Tuning a nanobody against a MIP18 family-like protein

The target is a MIP18 family-like domain-containing protein from Bradyrhizobium, and the sequence used here may represent just one domain of it. The binding site combines a loop, carrying both hydrophobic and polar residues, with the neighbouring helical surfaces. All structures and binding outcomes below come from computation, and none has been measured.

Target sequence: MTEHLTDRIRDALRVVIDPELGFNIVDLGFVYDIAVTNGEACITMTATTRGCPAAVFLKEGVARAATVPGIRSVNVVMTFEPPWTPAMMTNEARTELGFANSN

Starting nanobody (VHH) sequence: QVQLAESGGGLVQAGGSLRLSCAASGRTSNIRALGWFRQAPGKERDFVAGIMILIDYRYYADSVKGRFTITRDNYKNTLYLQMDSLKPEDTAVYYCKGTYVSEKTGLLKTVWGQGTLVTVSS

A model of the two together, with the target as the first chain:
């Protein structure tokens, strides 16, 4: 049950799009952790840098999108530990955004 | 697969209002986000306002909160930016930006309109 909710939340978060990068936050590697306990979701996420203006919009977008059936409340925690890097993106996202794909 | 066209720019006195339109065409059902950006001369393009379509979440840069409002007409596939209480510092070329799912690749892609000039005189 919890694994089903975690997967559904991750899929639902793909509707949250970084306005500067134009890509969904899951493929950008911004979602560090999703934990579900008794219908409460705690989502740990990041943005490209501290003080990024989009971080406020992304947190709110995550809270809204993560309220899937079975979830009563959502707590979103923003962190920069570890700091985000382009290596955290999917290969497809890196290609679309002009980063190197070699690994 | 998706094209965007802005309109509604012009010259307006400080304190005045303008309404910008961003008309989307092509495979518009694939659009996932729309937004407005602006670029003043010699500056980088700055975010103004946007919408995450599937969750109907509208959001605004702090500099325009309370003065600018976005609305959407789903039948016409058009995003509007109502700009009230305009200031000289709002002078810029305003661009519409869209993010859509490519039918070819299944990946998100970005498209920009060609821009519309807003000049706010003091």
């Amino acid at each position: 049950m919890t694994e089903h909710l975690t997967d559904r939340i991750r899929d639902a978060l793909r509707v949250v799009i970084d306005p500067e990068l134009g890509f969904n936050i899951v493929d950008l590697g911004f979602v560090y952790d999703i934990a579900v306990t008794n219908g409460e979701a705690c989502i740990t996420m990041t943005a490209t840098t501290r003080g990024c203006p989009a971080a406020v919009f992304l947190k709110e977008g995550v809270a809204r999108a993560a309220t899937v059936p079975g979830i009563r409340s959502v707590n979103v925690v923003m962190t920069f530990e570890p700091p985000w890097t382009p290596a955290m993106m999917t290969n497809e996202a890196r290609t679309e955004l002009g980063f190197a794909n070699s690994n | 697969q998706v094209q965007l066209a802005e309109s509604g720019g012009g010259l307006v006195q400080a304190g005045g209002s303008l309404r910008l339109s961003c008309a989307a065409s092509g495979r518009t059902s694939n659009i996932r986000a729309l937004g407005w950006f602006r670029q003043a001369p010699g500056k980088e393009r700055d975010f103004v306002a946007g919408i995450m379509i599937l969750i109907d979440y509208r959001y605004y840069a702090d500099s325009v909160k309370g003065r600018f409002t976005i609305t959407r007409d789903n039948y016409k596939n058009t995003l509007y930016l109502q700009m009230d209480s305009l200031k000289p510092e709002d002078t810029a070329v305003y661009y519409c930006k869209g993010t859509y799912v490519s039918e070819k690749t299944g990946l998100l892609k970005t498209v920009w309109g060609q821009g519309t000039l807003v000049t706010v005189s003091s």

Residues are numbered sequentially along each chain, not by an antibody scheme. The target's loop runs from V16 to N24. The nanobody's CDR2 lies against the helix spanning target residues V56 to A65, while CDR3 follows the loop and reaches target E92 and E96. Every mutation is in the nanobody, and each variant is built on and compared with the incumbent, the best design so far.

L108V is predicted to weaken binding sharply. In CDR3, L108 rests against I17, F23 and N24 of the target loop, but with valine the complex can no longer be modelled with confidence. Valine is shorter and branches close to the backbone, so it may be unable to reach across this patch.

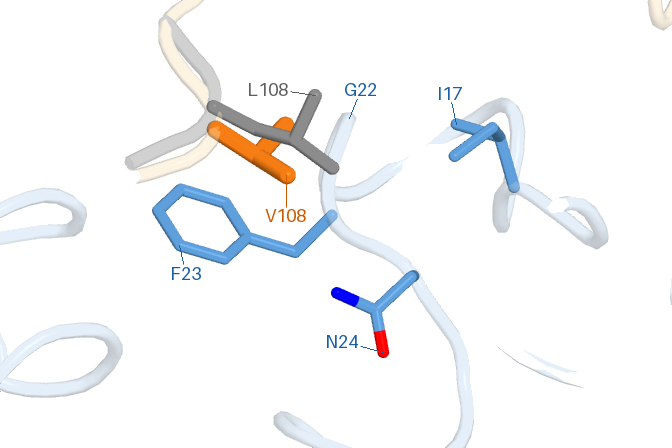
L108V beside target I17, G22, F23 and N24, with the old side chain in gray, the new one in orange and the target's residues in blue. The close-ups each come from a single predicted structure, whose polar contacts are dashed; a bond that most other predictions lack is treated as absent in the text.

Y57D makes a far poorer predicted binder. Y57 in CDR2 lies along the target helix, touching F57, E60, G61 and R64, whereas the aspartate variant finds no reliable pose. Glycine leaves an open spot on a helix that a flat ring can cover, and aspartate probably gives up that cover while bringing negative charge near target E60.

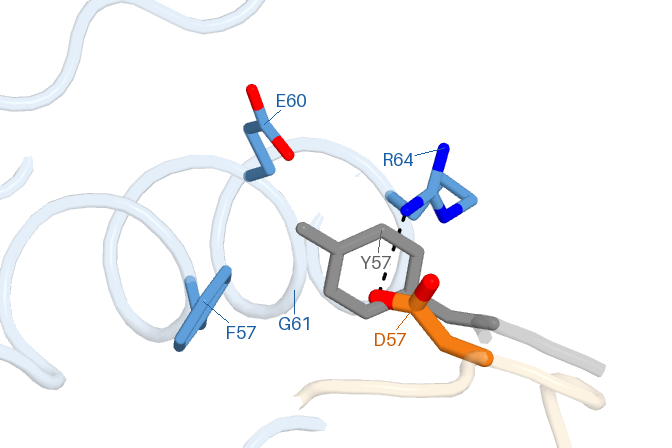
Y57D with target residues F57, E60, G61 and R64.

With Y57V, predicted affinity also decreases steeply. The tyrosine's contacts along the helix give way to an uncertain placement of the nanobody. Valine is uncharged and hydrophobic, which suggests that a greasy side chain is insufficient here without the ring's size and shape.

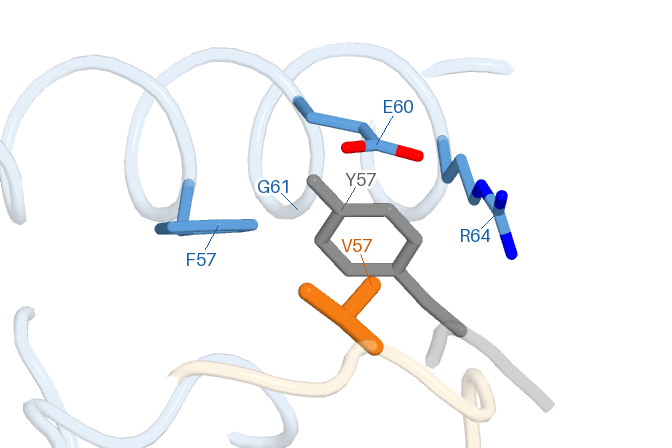
Y57V shown against target F57, E60, G61 and R64.

L108H is predicted to strengthen binding. Histidine gives up leucine's contact with target I17, keeps those with F23 and N24, and adds hydrogen bonding to N24, including its backbone. Nearby, the nanobody's T99 gains a hydrogen bond to the backbone of target G22, and its T110 settles against the same glycine. A compact ring with polar nitrogens seems well suited to a patch that pairs an aromatic residue with an amide. This variant becomes the incumbent.

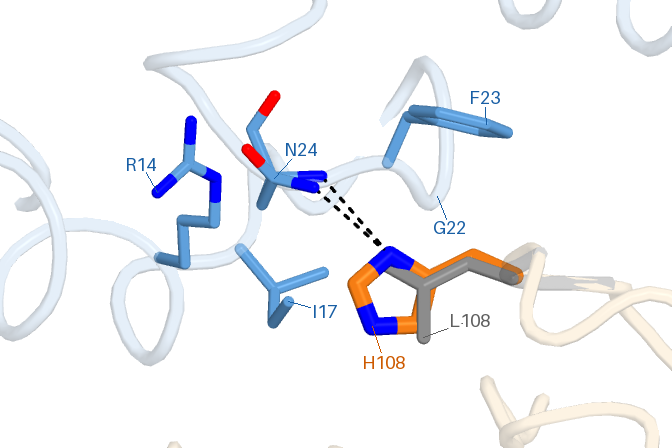
L108H among target residues R14, I17, G22, F23 and N24.

R32K is predicted to be deleterious. R32 in CDR1 only grazes target I17, and lysine makes fuller contact with it. However, the nanobody loses the backbone hydrogen bonds from T99 to target G22 and from H108 to target N24, along with T110's contact with G22. The local gain appears to be outweighed by a disturbance of CDR3.

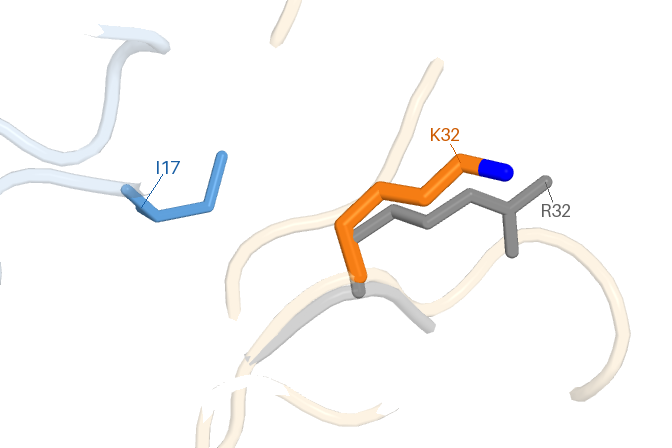
R32K next to target I17.

Y57R is predicted to reduce affinity greatly. Arginine is long and could in principle pair with target E60, yet no trustworthy arrangement replaces the tyrosine's fit on the helix. Length apparently cannot stand in for the aromatic ring, and the nearby positive charge of target R64 may add a penalty.

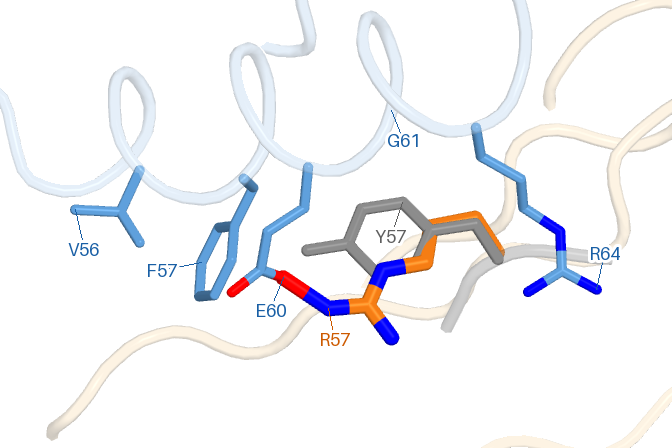
Y57R with target V56, F57, E60, G61 and R64.

M52F yields a poorer predicted binder. M52 in CDR2 touches target V16, and phenylalanine extends that contact to I17 and G61. Target P19 gains a contact with the nanobody's F37 but loses one with its Y59. The rigid ring may shift the interface where flexible methionine adapts to it, a reminder that touching more residues need not mean fitting better.

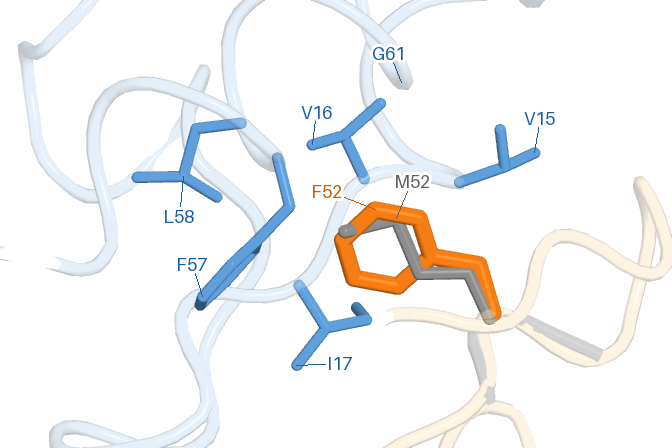
M52F surrounded by target V15, V16, I17, F57, L58 and G61.

A33V is predicted to be strongly deleterious. The methyl group of A33 in CDR1 sits against target I17, and with valine there is no dependable model of the complex. The likeliest explanation is that this spot has no room for a branched side chain.

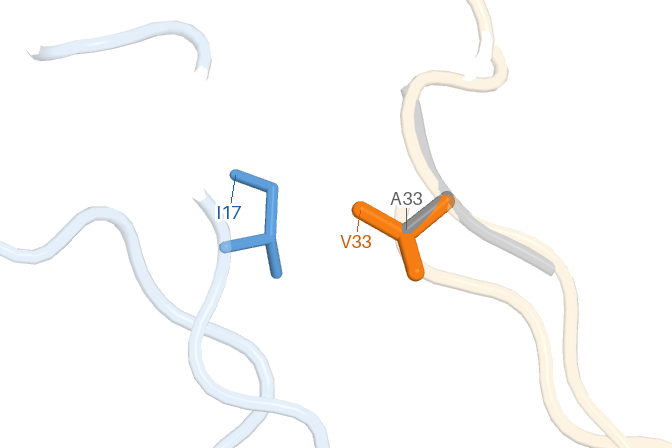
A33V near target I17, with the variant laid onto the earlier design's pose.

L107Q is predicted to be neutral. At this CDR3 position, glutamine leans on target E92 just as leucine does. The nanobody's I55 loses contact with target A65, and its H108 loses the backbone hydrogen bond to target N24, with little net effect. Position 107 does not seem to require a hydrophobic side chain, and the incumbent stays.

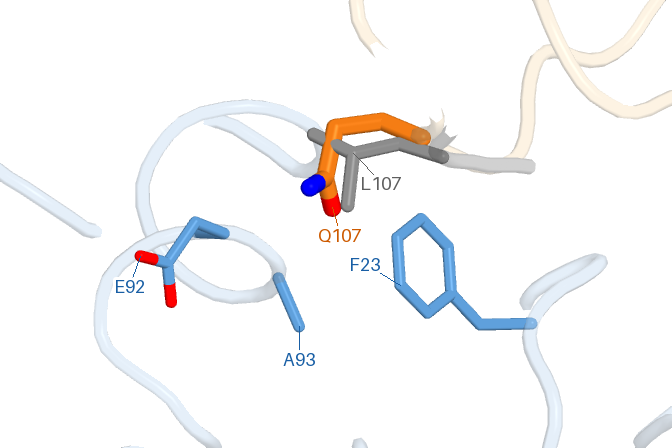
L107Q alongside target F23, E92 and A93.

L107P likewise leaves predicted affinity about unchanged. Proline only brushes target E92, and the nanobody's H108 again lacks its bond to the target N24 backbone. Tolerance of both glutamine and proline suggests that the E92 contact contributes little. Leucine is retained.

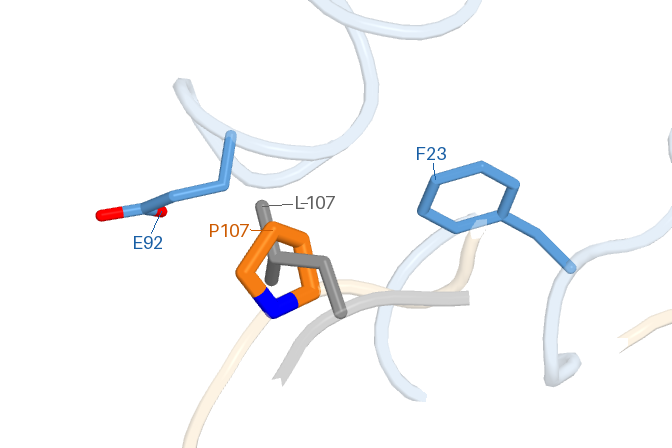
L107P with target F23 and E92.

T99N is predicted to weaken binding. T99 in CDR3 touches target I17 and G22 and hydrogen bonds to the G22 backbone. Asparagine keeps the packing but not the bond. In addition, the nanobody's H108 loses its packing and backbone bond with target N24, and its T110 leaves target G22. The larger, polar amide may fit awkwardly here and unsettle the neighbouring residues.

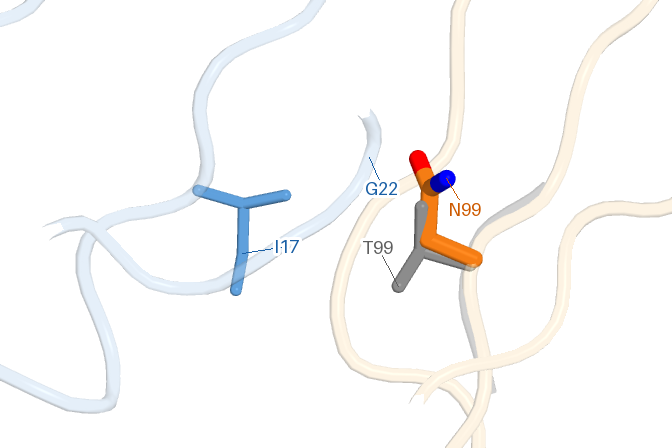
T99N facing target I17 and G22.

For Y59W, predicted affinity falls by a large margin. Y59 in CDR2 meets target P19 and F57, ring surfaces that suit an aromatic partner, but the tryptophan variant cannot be placed convincingly. Since tryptophan is also aromatic, its extra bulk is a plausible cause.

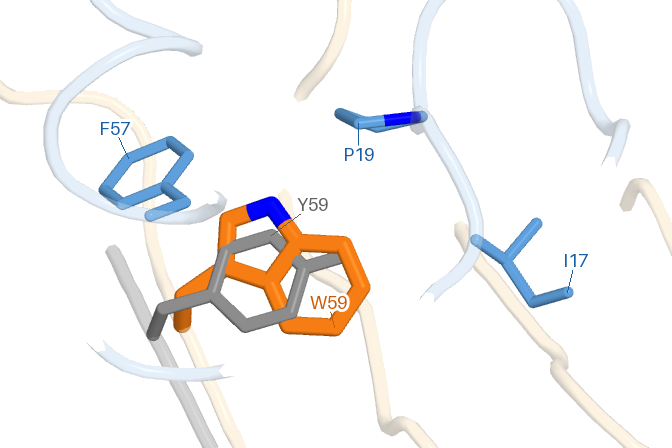
Y59W beside target I17, P19 and F57.

Y57S is a much poorer predicted binder. Serine keeps a hydroxyl but removes the ring that spans the target helix from F57 to R64, and the resulting pose is unreliable. Acidic, aliphatic, basic and small polar replacements all fare badly, pointing to the tyrosine's broad, flat surface as the feature that matters.

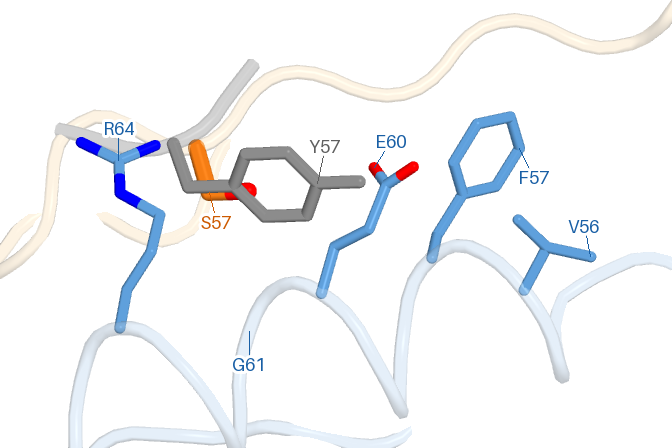
Y57S shown with target V56, F57, E60, G61 and R64.

K109I decreases predicted affinity. K109 in CDR3 lies against target E96 and forms a salt bridge with it, while isoleucine makes no lasting contact with the target. The nanobody's T110 also loses touch with target G22. A shorter, uncharged side chain cannot pair with the glutamate, which probably accounts for the decline.

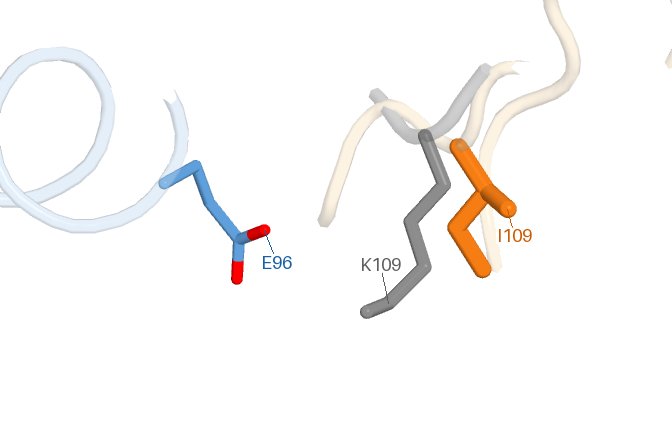
K109I opposite target E96.

T99S has essentially no effect on predicted binding. Serine preserves the contact and backbone hydrogen bond with target G22 but no longer reaches I17, and the nanobody's H108 loses its backbone bond to target N24. A smaller side chain seems to be accommodated without offering any advantage, so the incumbent is kept.

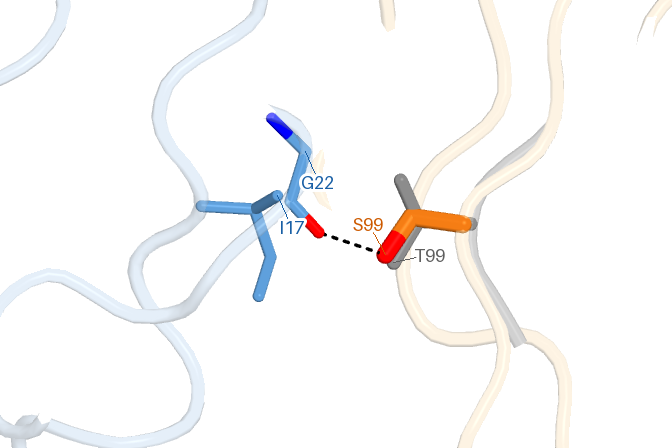
T99S with target I17 and G22.

T99V is predicted to be beneficial. Valine has nearly threonine's shape, with a methyl in place of the hydroxyl, so it still touches target I17 and G22 but gives up the hydrogen bond. The nanobody's H108 now reaches target I17, while its T110 loses contact with target G22. Taken with the asparagine and serine variants, this suggests a space that prefers a compact side chain and rewards nonpolar packing near I17 more than a hydrogen bond. The new incumbent carries L108H + T99V.

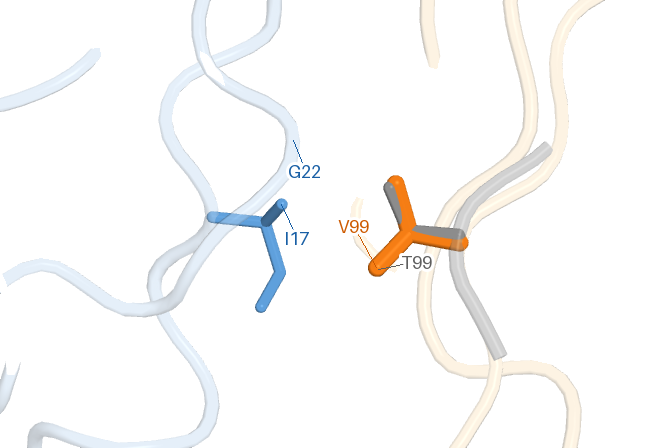
T99V against target I17 and G22.

I55T is predicted to weaken binding severely. I55 in CDR2 nestles among target V15, G61 and A65, and the threonine variant has no well-defined bound position. Threonine is smaller and would bring a hydroxyl into a nonpolar hollow, probably without a partner for it. Making a branched side chain more polar thus looks unfavorable here too.

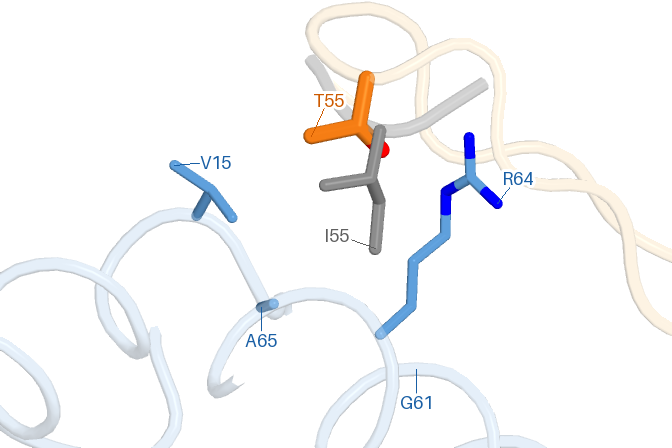
I55T among target V15, G61, R64 and A65.

E103D is neutral in the predictions. Neither glutamate nor aspartate at this CDR3 position keeps a persistent contact with the target. Shortening the side chain while preserving its charge would be expected to matter little, and the change is not carried forward.

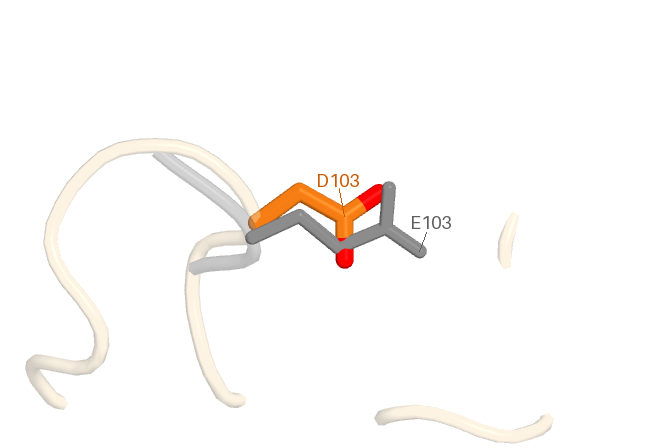
E103D, with no target residue close enough to be drawn.

H108W lowers predicted affinity. Tryptophan still touches target F23 and N24 and now reaches R14, but it loses histidine's contact with I17 and hydrogen bond to N24. The effects spread: the nanobody's K97 trades a backbone bond to target P19 for one to L21, its F47 leaves target F57, and its Y57 leaves target G61. New contacts from nanobody M52 to target I17 and from I55 to target R64 apparently do not compensate. Where valine seems too short for this position, tryptophan seems too large.

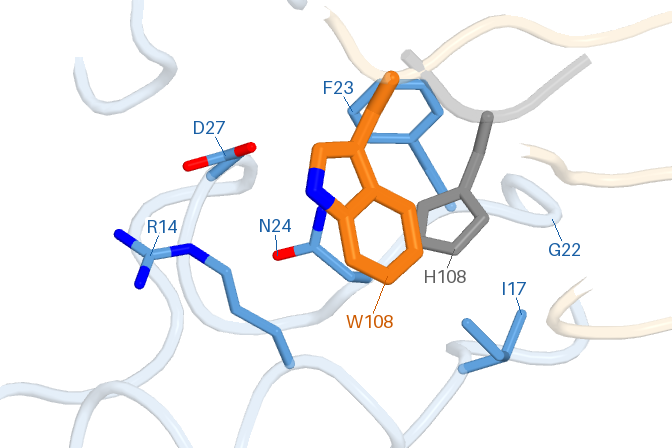
H108W with target R14, I17, G22, F23, N24 and D27.

The best design overall is L108H + T99V. It is a far better predicted binder than the starting nanobody, and its interface is modelled with confidence.

Final nanobody sequence: QVQLAESGGGLVQAGGSLRLSCAASGRTSNIRALGWFRQAPGKERDFVAGIMILIDYRYYADSVKGRFTITRDNYKNTLYLQMDSLKPEDTAVYYCKGVYVSEKTGLHKTVWGQGTLVTVSS

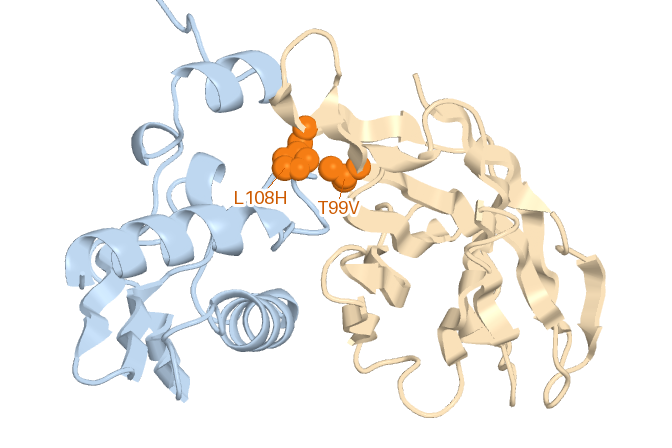
The whole final complex, with the target in pale blue, the nanobody in pale orange and the side chains that differ from the start as orange spheres.

Against this target, the predictions favor closely fitted side chains around the loop and its adjoining helix. On the helical side, the nanobody needs tyrosine's ring at 57 over target F57 to R64, and a nonpolar isoleucine at 55 among target V15, G61 and A65. Flexible methionine at 52 and tyrosine at 59 are preferred to the bulkier aromatics tried. Around target I17, the preference is for tiny alanine at 33, compact valine at 99 and histidine at 108, which both packs on the loop and hydrogen bonds to target N24. Lysine at 109 supplies the positive charge for target E96, and arginine is preferred to lysine at 32. The nanobody's F47, L54 and K97 also contact the target, though they are untested, while positions 103 and 107 tolerate the changes tried.

The predictions argue against removing the ring at nanobody position 57, adding polarity at 55, placing an amide at 99, dropping the charge at 109, shortening 108 to valine, or adding bulk at 33, 52, 59 or 108.